# A nanobody against a YgiT-type zinc finger protein

The surface this nanobody covers is made of a helical stretch, neighboring strands and loops, with charged and nonpolar side chains close together. It belongs to a YgiT-type zinc finger domain-containing protein from Nitrobacteraceae, and the sequence shown may be just one domain. All structures and binding effects described here are computed, and none has been tested by experiment.

Target: MEVKTVVEVEIEAGEDAAARCENCGSTRIHAARVRTAFWDDDRLVVIEDIPALVCETCHERYFDDATVTVLDLMRGDGFPAERARREINVPVFSFDDRLVPRGS

Starting nanobody: QVQLVESGGGLVQAGGSLTLSCVASGRTSSLYAVGWFRQAPGKEREFVAAINWDSGSTNYADSVKGRFTISRDDAKNTVYLQMNSLKPEETAVYYCAARLFPGSYSSEEQYRYWGQGTQVTVSS

Residues are numbered sequentially along each chain, without an antibody numbering scheme. Replacements are always in the nanobody, in its binding loops CDR1 and CDR3. Each variant is made from and compared with the reference, the best design so far, which at first is the starting sequence.

## Glu109→Ser and Gln110→Tyr

What happens when these CDR3 neighbors change together?

The variant ranks far worse. In the reference, Glu109 sits near the target's like-charged Asp65, while Gln110 hydrogen-bonds to Asp65 and the Phe63 backbone and rests against Val68. The variant cannot be placed reliably on the target. Losing the glutamine's amide may outweigh any relief from repulsion, but the two effects are not separated.

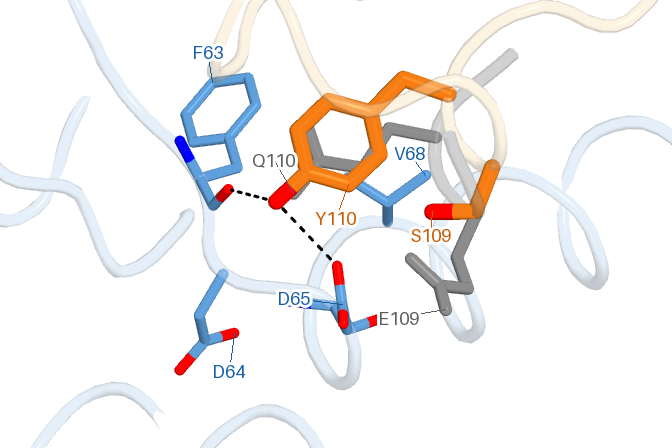
Gln110→Tyr and Glu109→Ser near the target's Phe63, Asp65 and Val68, with old side chains gray, new ones orange and target residues blue. These views use one predicted model apiece and draw its polar contacts as dashes; only those that persist from model to model count as bonds in the text.

## Ser107→Asn

How does an amide compare with a hydroxyl here?

Computed binding goes down. Both serine and asparagine hydrogen-bond to the target's Asp65, so the contacts do not explain the decline.

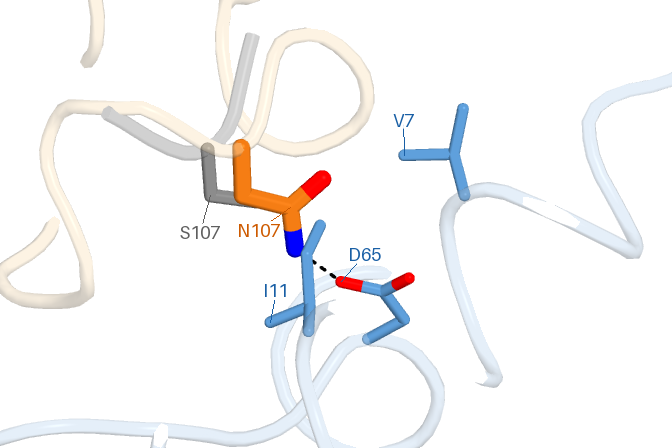
Ser107→Asn with the target's Val7, Ile11 and Asp65.

## Arg27→Lys and Leu100→Phe

What follows from exchanging one positive residue for another and making a nonpolar one aromatic?

The pair is predicted to be advantageous, and this variant becomes the reference. In CDR1, Arg27 forms salt bridges with the target's Asp40 and Asp41 but lies near the positive Arg75. Lys27 keeps the Asp41 bridge without that close approach. In CDR3, Phe100 lies against Arg75 as leucine does, and an aromatic face generally suits an arginine. The nanobody's Phe101 also gains contact with the target's Val68, and its Arg112 with Asp72. Either replacement could account for the gain.

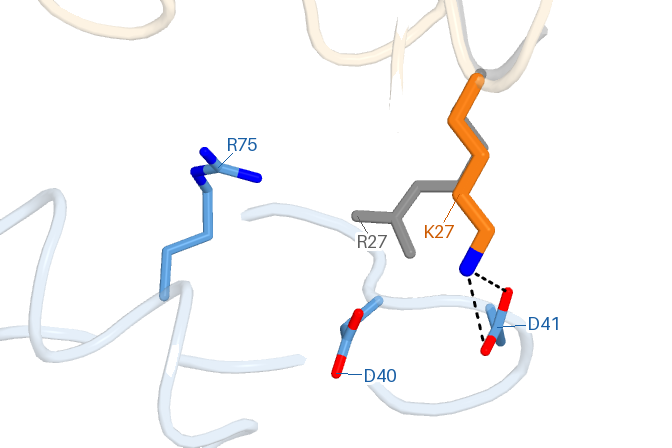
Arg27→Lys with the target's Asp40, Asp41 and Arg75.

## Phe101→Trp

What does a larger ring do at this CDR3 position?

The variant is predicted to bind more tightly, and Trp101 joins Lys27 and Phe100 in the reference. Phenylalanine contacts the target's Phe63, Val68, Leu71 and Asp72. Tryptophan keeps the nonpolar partners, extends to Phe38 and Ile47, and hydrogen-bonds to Asp72. It probably suits this patch because its broad ring covers more hydrophobic surface while its NH serves the acid alongside.

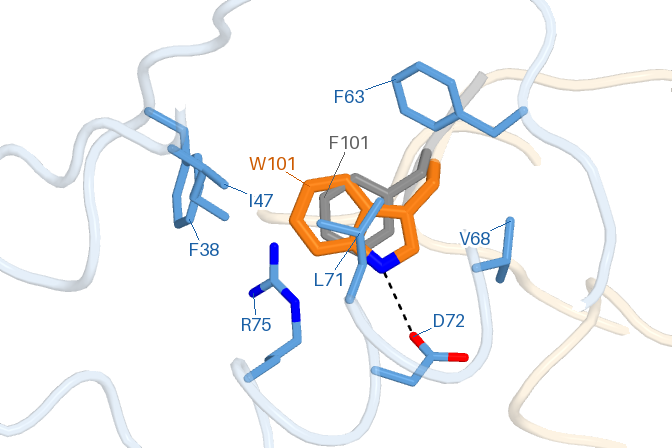
Phe101→Trp among the target's Phe38, Ile47, Phe63, Val68, Leu71 and Asp72.

## Pro102→Leu and Ser104→Asn

How does the middle of CDR3 respond to these replacements?

They are predicted to be severely damaging. Pro102 nestles against the target's Arg61 and Phe63 and shares a backbone hydrogen bond with Phe63, while Ser104 hydrogen-bonds to Glu22. The variant has no dependable binding arrangement. Proline may hold the loop in shape, although Asn104 could also be responsible.

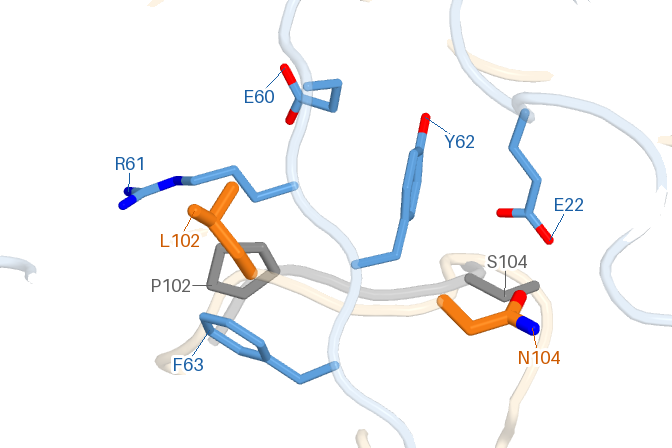
Pro102→Leu and Ser104→Asn near the target's Glu22, Arg61 and Phe63.

## Lys27→Tyr and Trp101→Tyr

What is the effect of tyrosine at both positions?

Computed binding falls steeply, and the modeled complex becomes too uncertain to read. Tyr27 lacks the charge for lysine's salt bridge with the target's Asp41. Tyr101 offers less ring surface than tryptophan and may bring a hydroxyl into the nonpolar patch. Their shares of the loss are unknown.

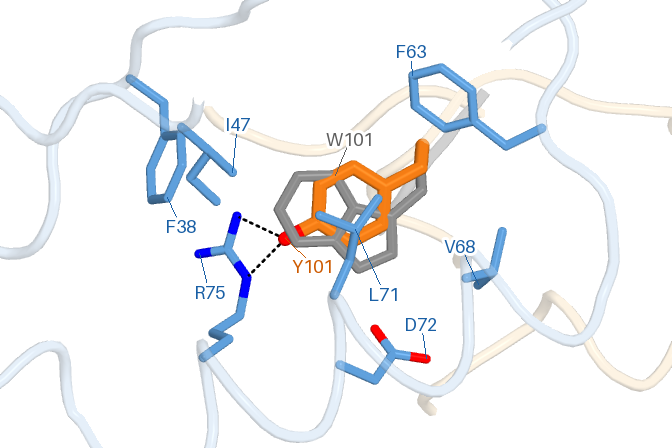
Trp101→Tyr with the target's Phe38, Ile47, Phe63, Leu71 and Asp72.

## Phe100→Ala and Gln110→Asn

What comes of shortening both side chains?

This variant ranks worse. Ala100 only grazes the target's Arg75, where phenylalanine makes firm contact. Asn110 loses glutamine's hydrogen bonds to Asp65 and the Phe63 backbone, and Trp101 loses touch with Val68. New links form, from the nanobody's Gly103, Ser106 and Arg112 to the target's Arg61, Glu22 and Asp72 respectively, but apparently do not make up for the lost reach.

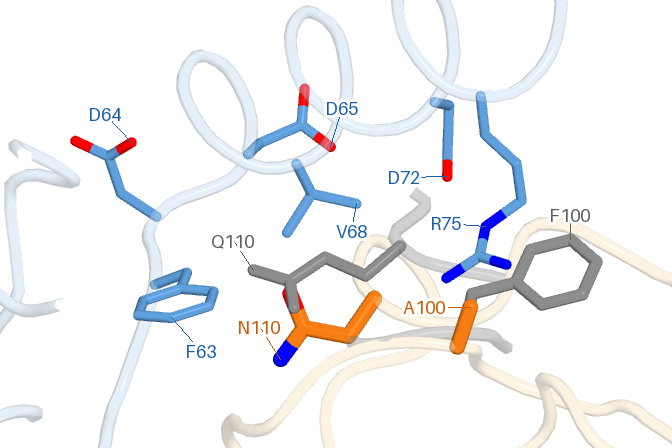
Gln110→Asn and Phe100→Ala with the target's Phe63, Asp65, Val68 and Arg75.

## Ser30→Gly and Tyr105→Val

How do smaller residues fare in these two loops?

The variant is predicted to bind more weakly. Ser30 brushes the target's Arg75, whereas glycine makes no lasting contact. Tyr105 hydrogen-bonds to Glu22 through its backbone, and valine loses that bond, perhaps because its branching alters the loop. CDR1 also rearranges: Lys27 gives up its Asp41 salt bridge, and its backbone and that of Ser29 bond to Arg75. A new backbone bond between the nanobody's Gly103 and the target's Arg61 does not offset these changes.

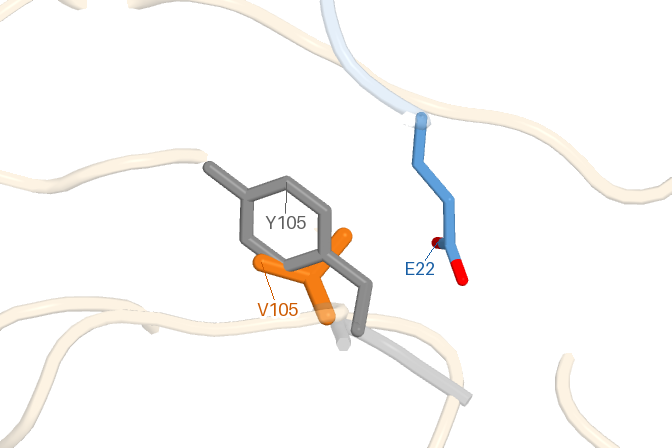
Tyr105→Val beside the target's Glu22.

## Pro102→Gly and Gly103→Asn

What if the glycine moves back one place and asparagine follows it?

The combination is predicted to be very harmful. Gly102 loses proline's close fit against the target's Arg61 and Phe63, along with the backbone bond. Asn103 makes more contact than the glycine it replaces, hydrogen-bonding to Glu60 and the Arg61 backbone and leaning on Tyr62, but the nanobody's Tyr32 loses its own bond to Glu60. The added contacts may count for less than the loop shape that proline and glycine provide.

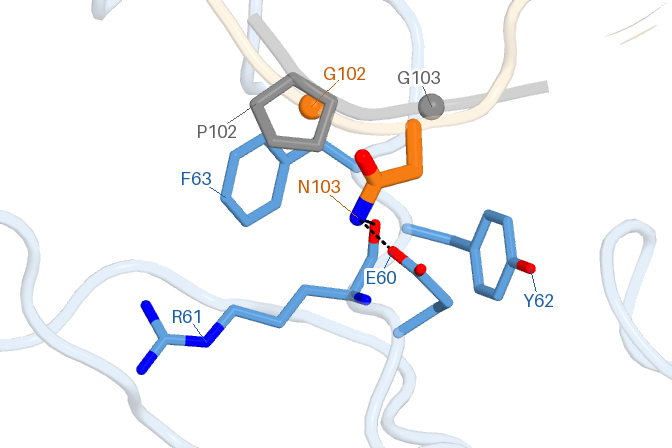
Gly103→Asn and Pro102→Gly along the target's Glu60, Arg61, Tyr62 and Phe63.

## Pro102→Phe

How does an aromatic ring compare with proline when nothing else changes?

It ranks far worse. Phe102 still lies against the target's Arg61 and Phe63, but the backbone hydrogen bond to Phe63 disappears. This isolated replacement suggests that proline's value lies in positioning the main chain, which nonpolar bulk does not reproduce.

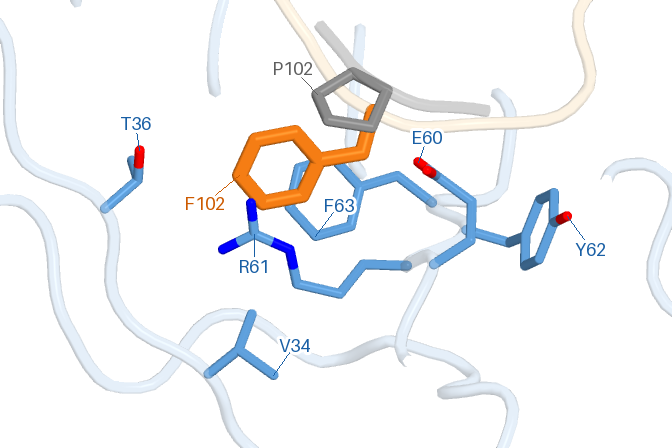
Pro102→Phe with the target's Arg61, Tyr62 and Phe63.

## Trp101→Arg and Glu109→Arg

What does positive charge do near the target's acidic residues?

Predicted binding drops sharply, with no credible placement of the nanobody. Arginines could in principle pair with the target's Asp72 and Asp65, and Glu109 presses against Asp65 despite their shared charge. However, Arg101 substitutes a charged chain for the ring covering Phe38, Ile47 and Leu71. That is a plausible cause, and it leaves the effect of Arg109 unresolved.

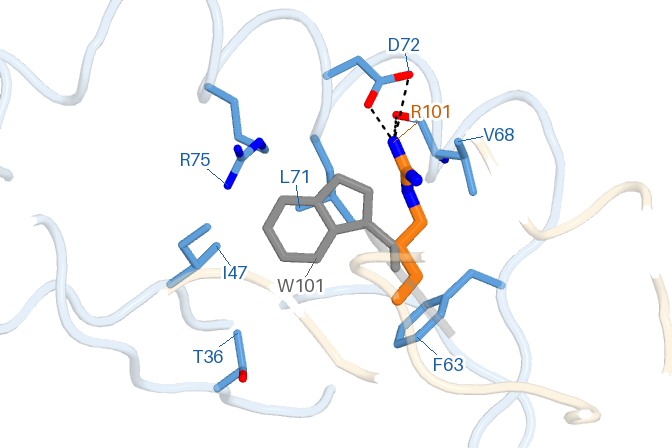
Trp101→Arg with the target's Ile47, Phe63, Val68, Leu71 and Asp72.

## Gly103→Pro

What does a second consecutive proline do to CDR3?

It is predicted to be highly damaging, and no trustworthy complex emerges. Gly103 only skims the target's Arg61, Tyr62 and Phe63, so little direct contact is at stake. More likely, the loop needs a backbone conformation or close approach that glycine allows and proline prevents.

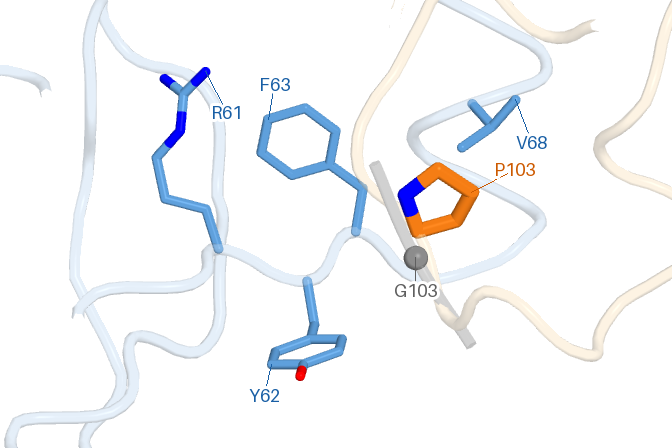
Gly103→Pro near the target's Arg61, Tyr62 and Phe63.

## Tyr105→Leu and Arg112→Asp

How does a charge reversal fare when paired with an aliphatic replacement?

The variant ranks far below the reference. Leu105 preserves tyrosine's backbone hydrogen bond to the target's Glu22. Arg112 lightly touches Asp72, and aspartate puts a like charge there instead. Repulsion is a reasonable explanation, though losing the tyrosine ring may contribute.

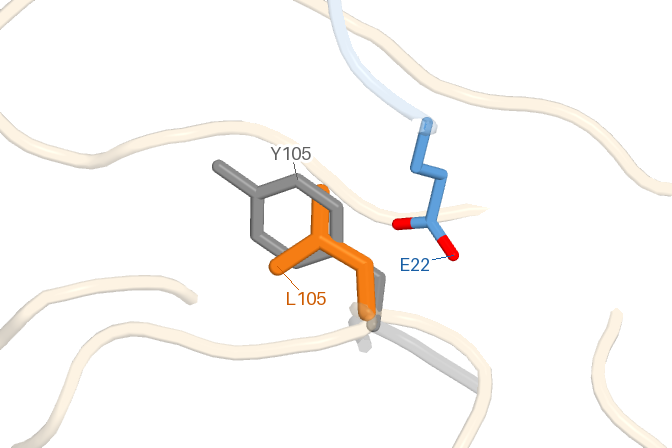
Tyr105→Leu beside the target's Glu22.

## Ser30→Leu

Does a larger nonpolar side chain matter at this CDR1 position?

It is predicted to be tolerated, ranking about the same, and the reference keeps serine. Ser30 has only slight contact with the target's Arg75, and leucine has similarly slight contact with Arg75 and Trp39. The position seems too peripheral for added bulk to count.

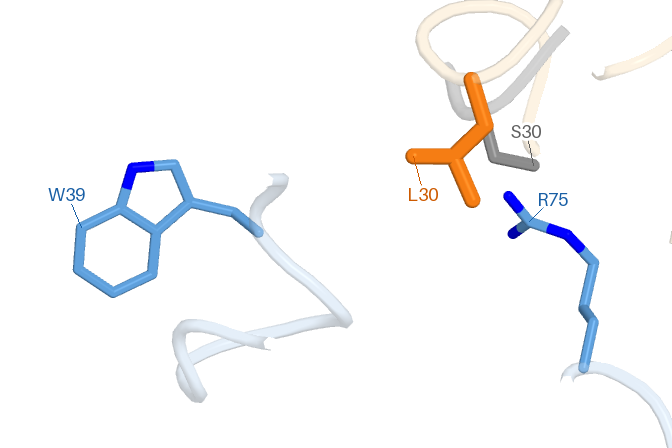
Ser30→Leu near the target's Trp39 and Arg75.

## Tyr32→Phe and Phe100→Ile

What results from removing a hydroxyl in CDR1 and a ring in CDR3?

Computed binding goes down. Phe32 cannot make tyrosine's hydrogen bond to the target's Glu60, while Ile100 maintains contact with Arg75 without an aromatic face. Elsewhere, the nanobody's Ser57 gains a hydrogen bond to the target's Asn23, and Gln110 fits less closely against Asp65. The missing Glu60 bond is the most visible loss, but either replacement may matter.

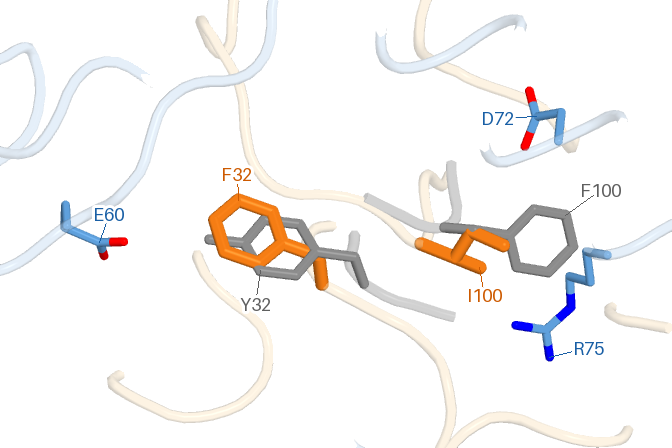
Phe100→Ile and Tyr32→Phe with the target's Glu60, Asp72 and Arg75.

## Trp101→Phe and Pro102→Tyr

What happens when position 101 returns to phenylalanine with tyrosine next to it?

The variant is predicted to bind much more weakly, and its position on the target is uncertain. Phe101 gives up the ring that reaches the target's Phe38 and Ile47 and hydrogen-bonds to Asp72. Since earlier references carry phenylalanine here, losing proline and its fit against Phe63 probably explains the severity.

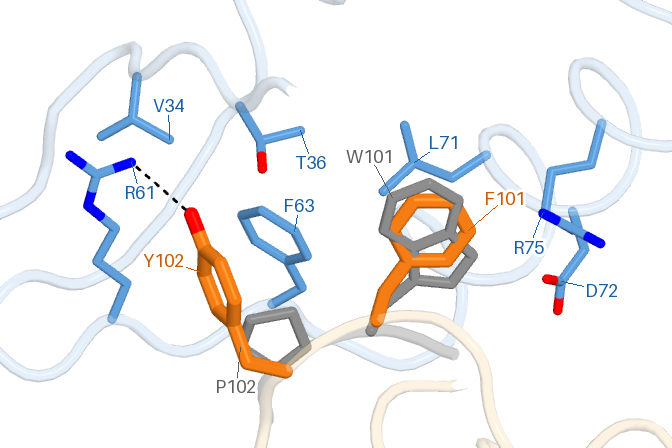
Trp101→Phe and Pro102→Tyr near the target's Arg61, Phe63, Leu71 and Asp72.

## Ser104→Pro and Tyr105→Phe

What is the effect of removing both hydroxyls from this part of CDR3?

The pair is predicted to be harmful. Pro104 trades serine's hydrogen bond to the target's Glu22 for contact with Tyr62, while Phe105 retains the backbone bond to Glu22. The acid thus loses a polar partner, which may explain the decline, although the tyrosine hydroxyl is not tested separately.

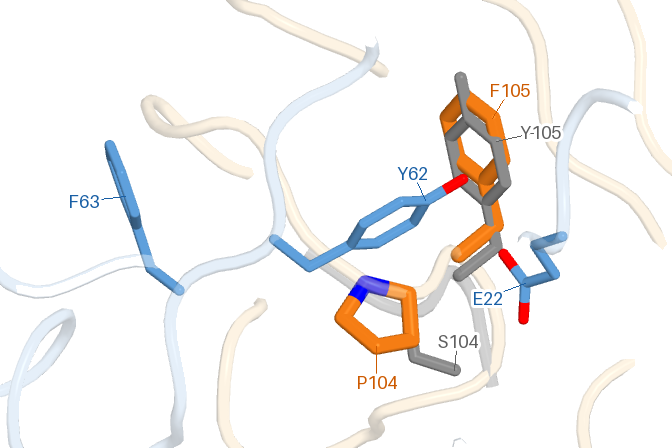
Ser104→Pro and Tyr105→Phe with the target's Glu22, Tyr62 and Phe63.

## Pro102→Phe and Gln110→Arg

How does phenylalanine at 102 fare alongside arginine at 110?

This variant ranks far worse and yields no reliable complex. Arginine might attract the target's Asp65, but it replaces a glutamine that bonds to both Asp65 and the Phe63 backbone. Phe102 alone already causes a large predicted loss, so little can be concluded about Arg110.

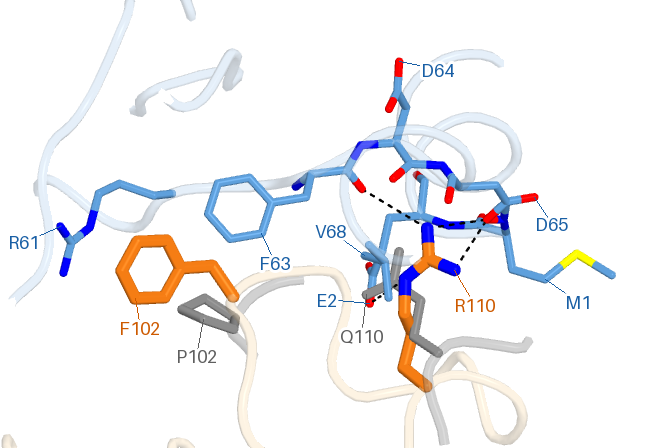
Gln110→Arg and Pro102→Phe with the target's Arg61, Phe63, Asp65 and Val68.

## The final design

The best design overall carries Arg27→Lys, Leu100→Phe and Phe101→Trp. It ranks far better than the start, and its interface is predicted with moderate confidence.

Final nanobody: QVQLVESGGGLVQAGGSLTLSCVASGKTSSLYAVGWFRQAPGKEREFVAAINWDSGSTNYADSVKGRFTISRDDAKNTVYLQMNSLKPEETAVYYCAARFWPGSYSSEEQYRYWGQGTQVTVSS

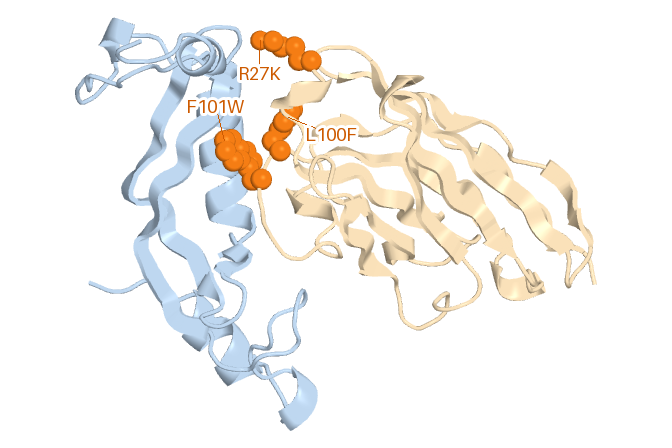
The final complex, with the target pale blue, the nanobody pale orange and the side chains that differ from the start as orange spheres.

## What this target wants from a binder

The predictions favor an interface carried mainly by CDR3. The clearest preferences are tryptophan at 101, covering the target's hydrophobic patch and bonding to Asp72, then proline at 102 and glycine at 103, which probably shape the loop against Arg61 and Phe63. A small hydroxyl at 107 also does better than an amide.

Paired replacements give less certain support to phenylalanine at 100 against the target's Arg75, lysine at 27 for Asp41, and tyrosine at 32 for Glu60. The same holds for Ser104 and Tyr105 beside Glu22, and for glutamine at 110, long enough to reach Asp65 and the Phe63 backbone. Position 30 accepts leucine without predicted gain.

The models argue against replacing Pro102, putting proline at 103 or shrinking the ring at 101, and more tentatively against charge at 101 or an acid near the target's Asp72. New contacts that come at the expense of these features are not predicted to pay off.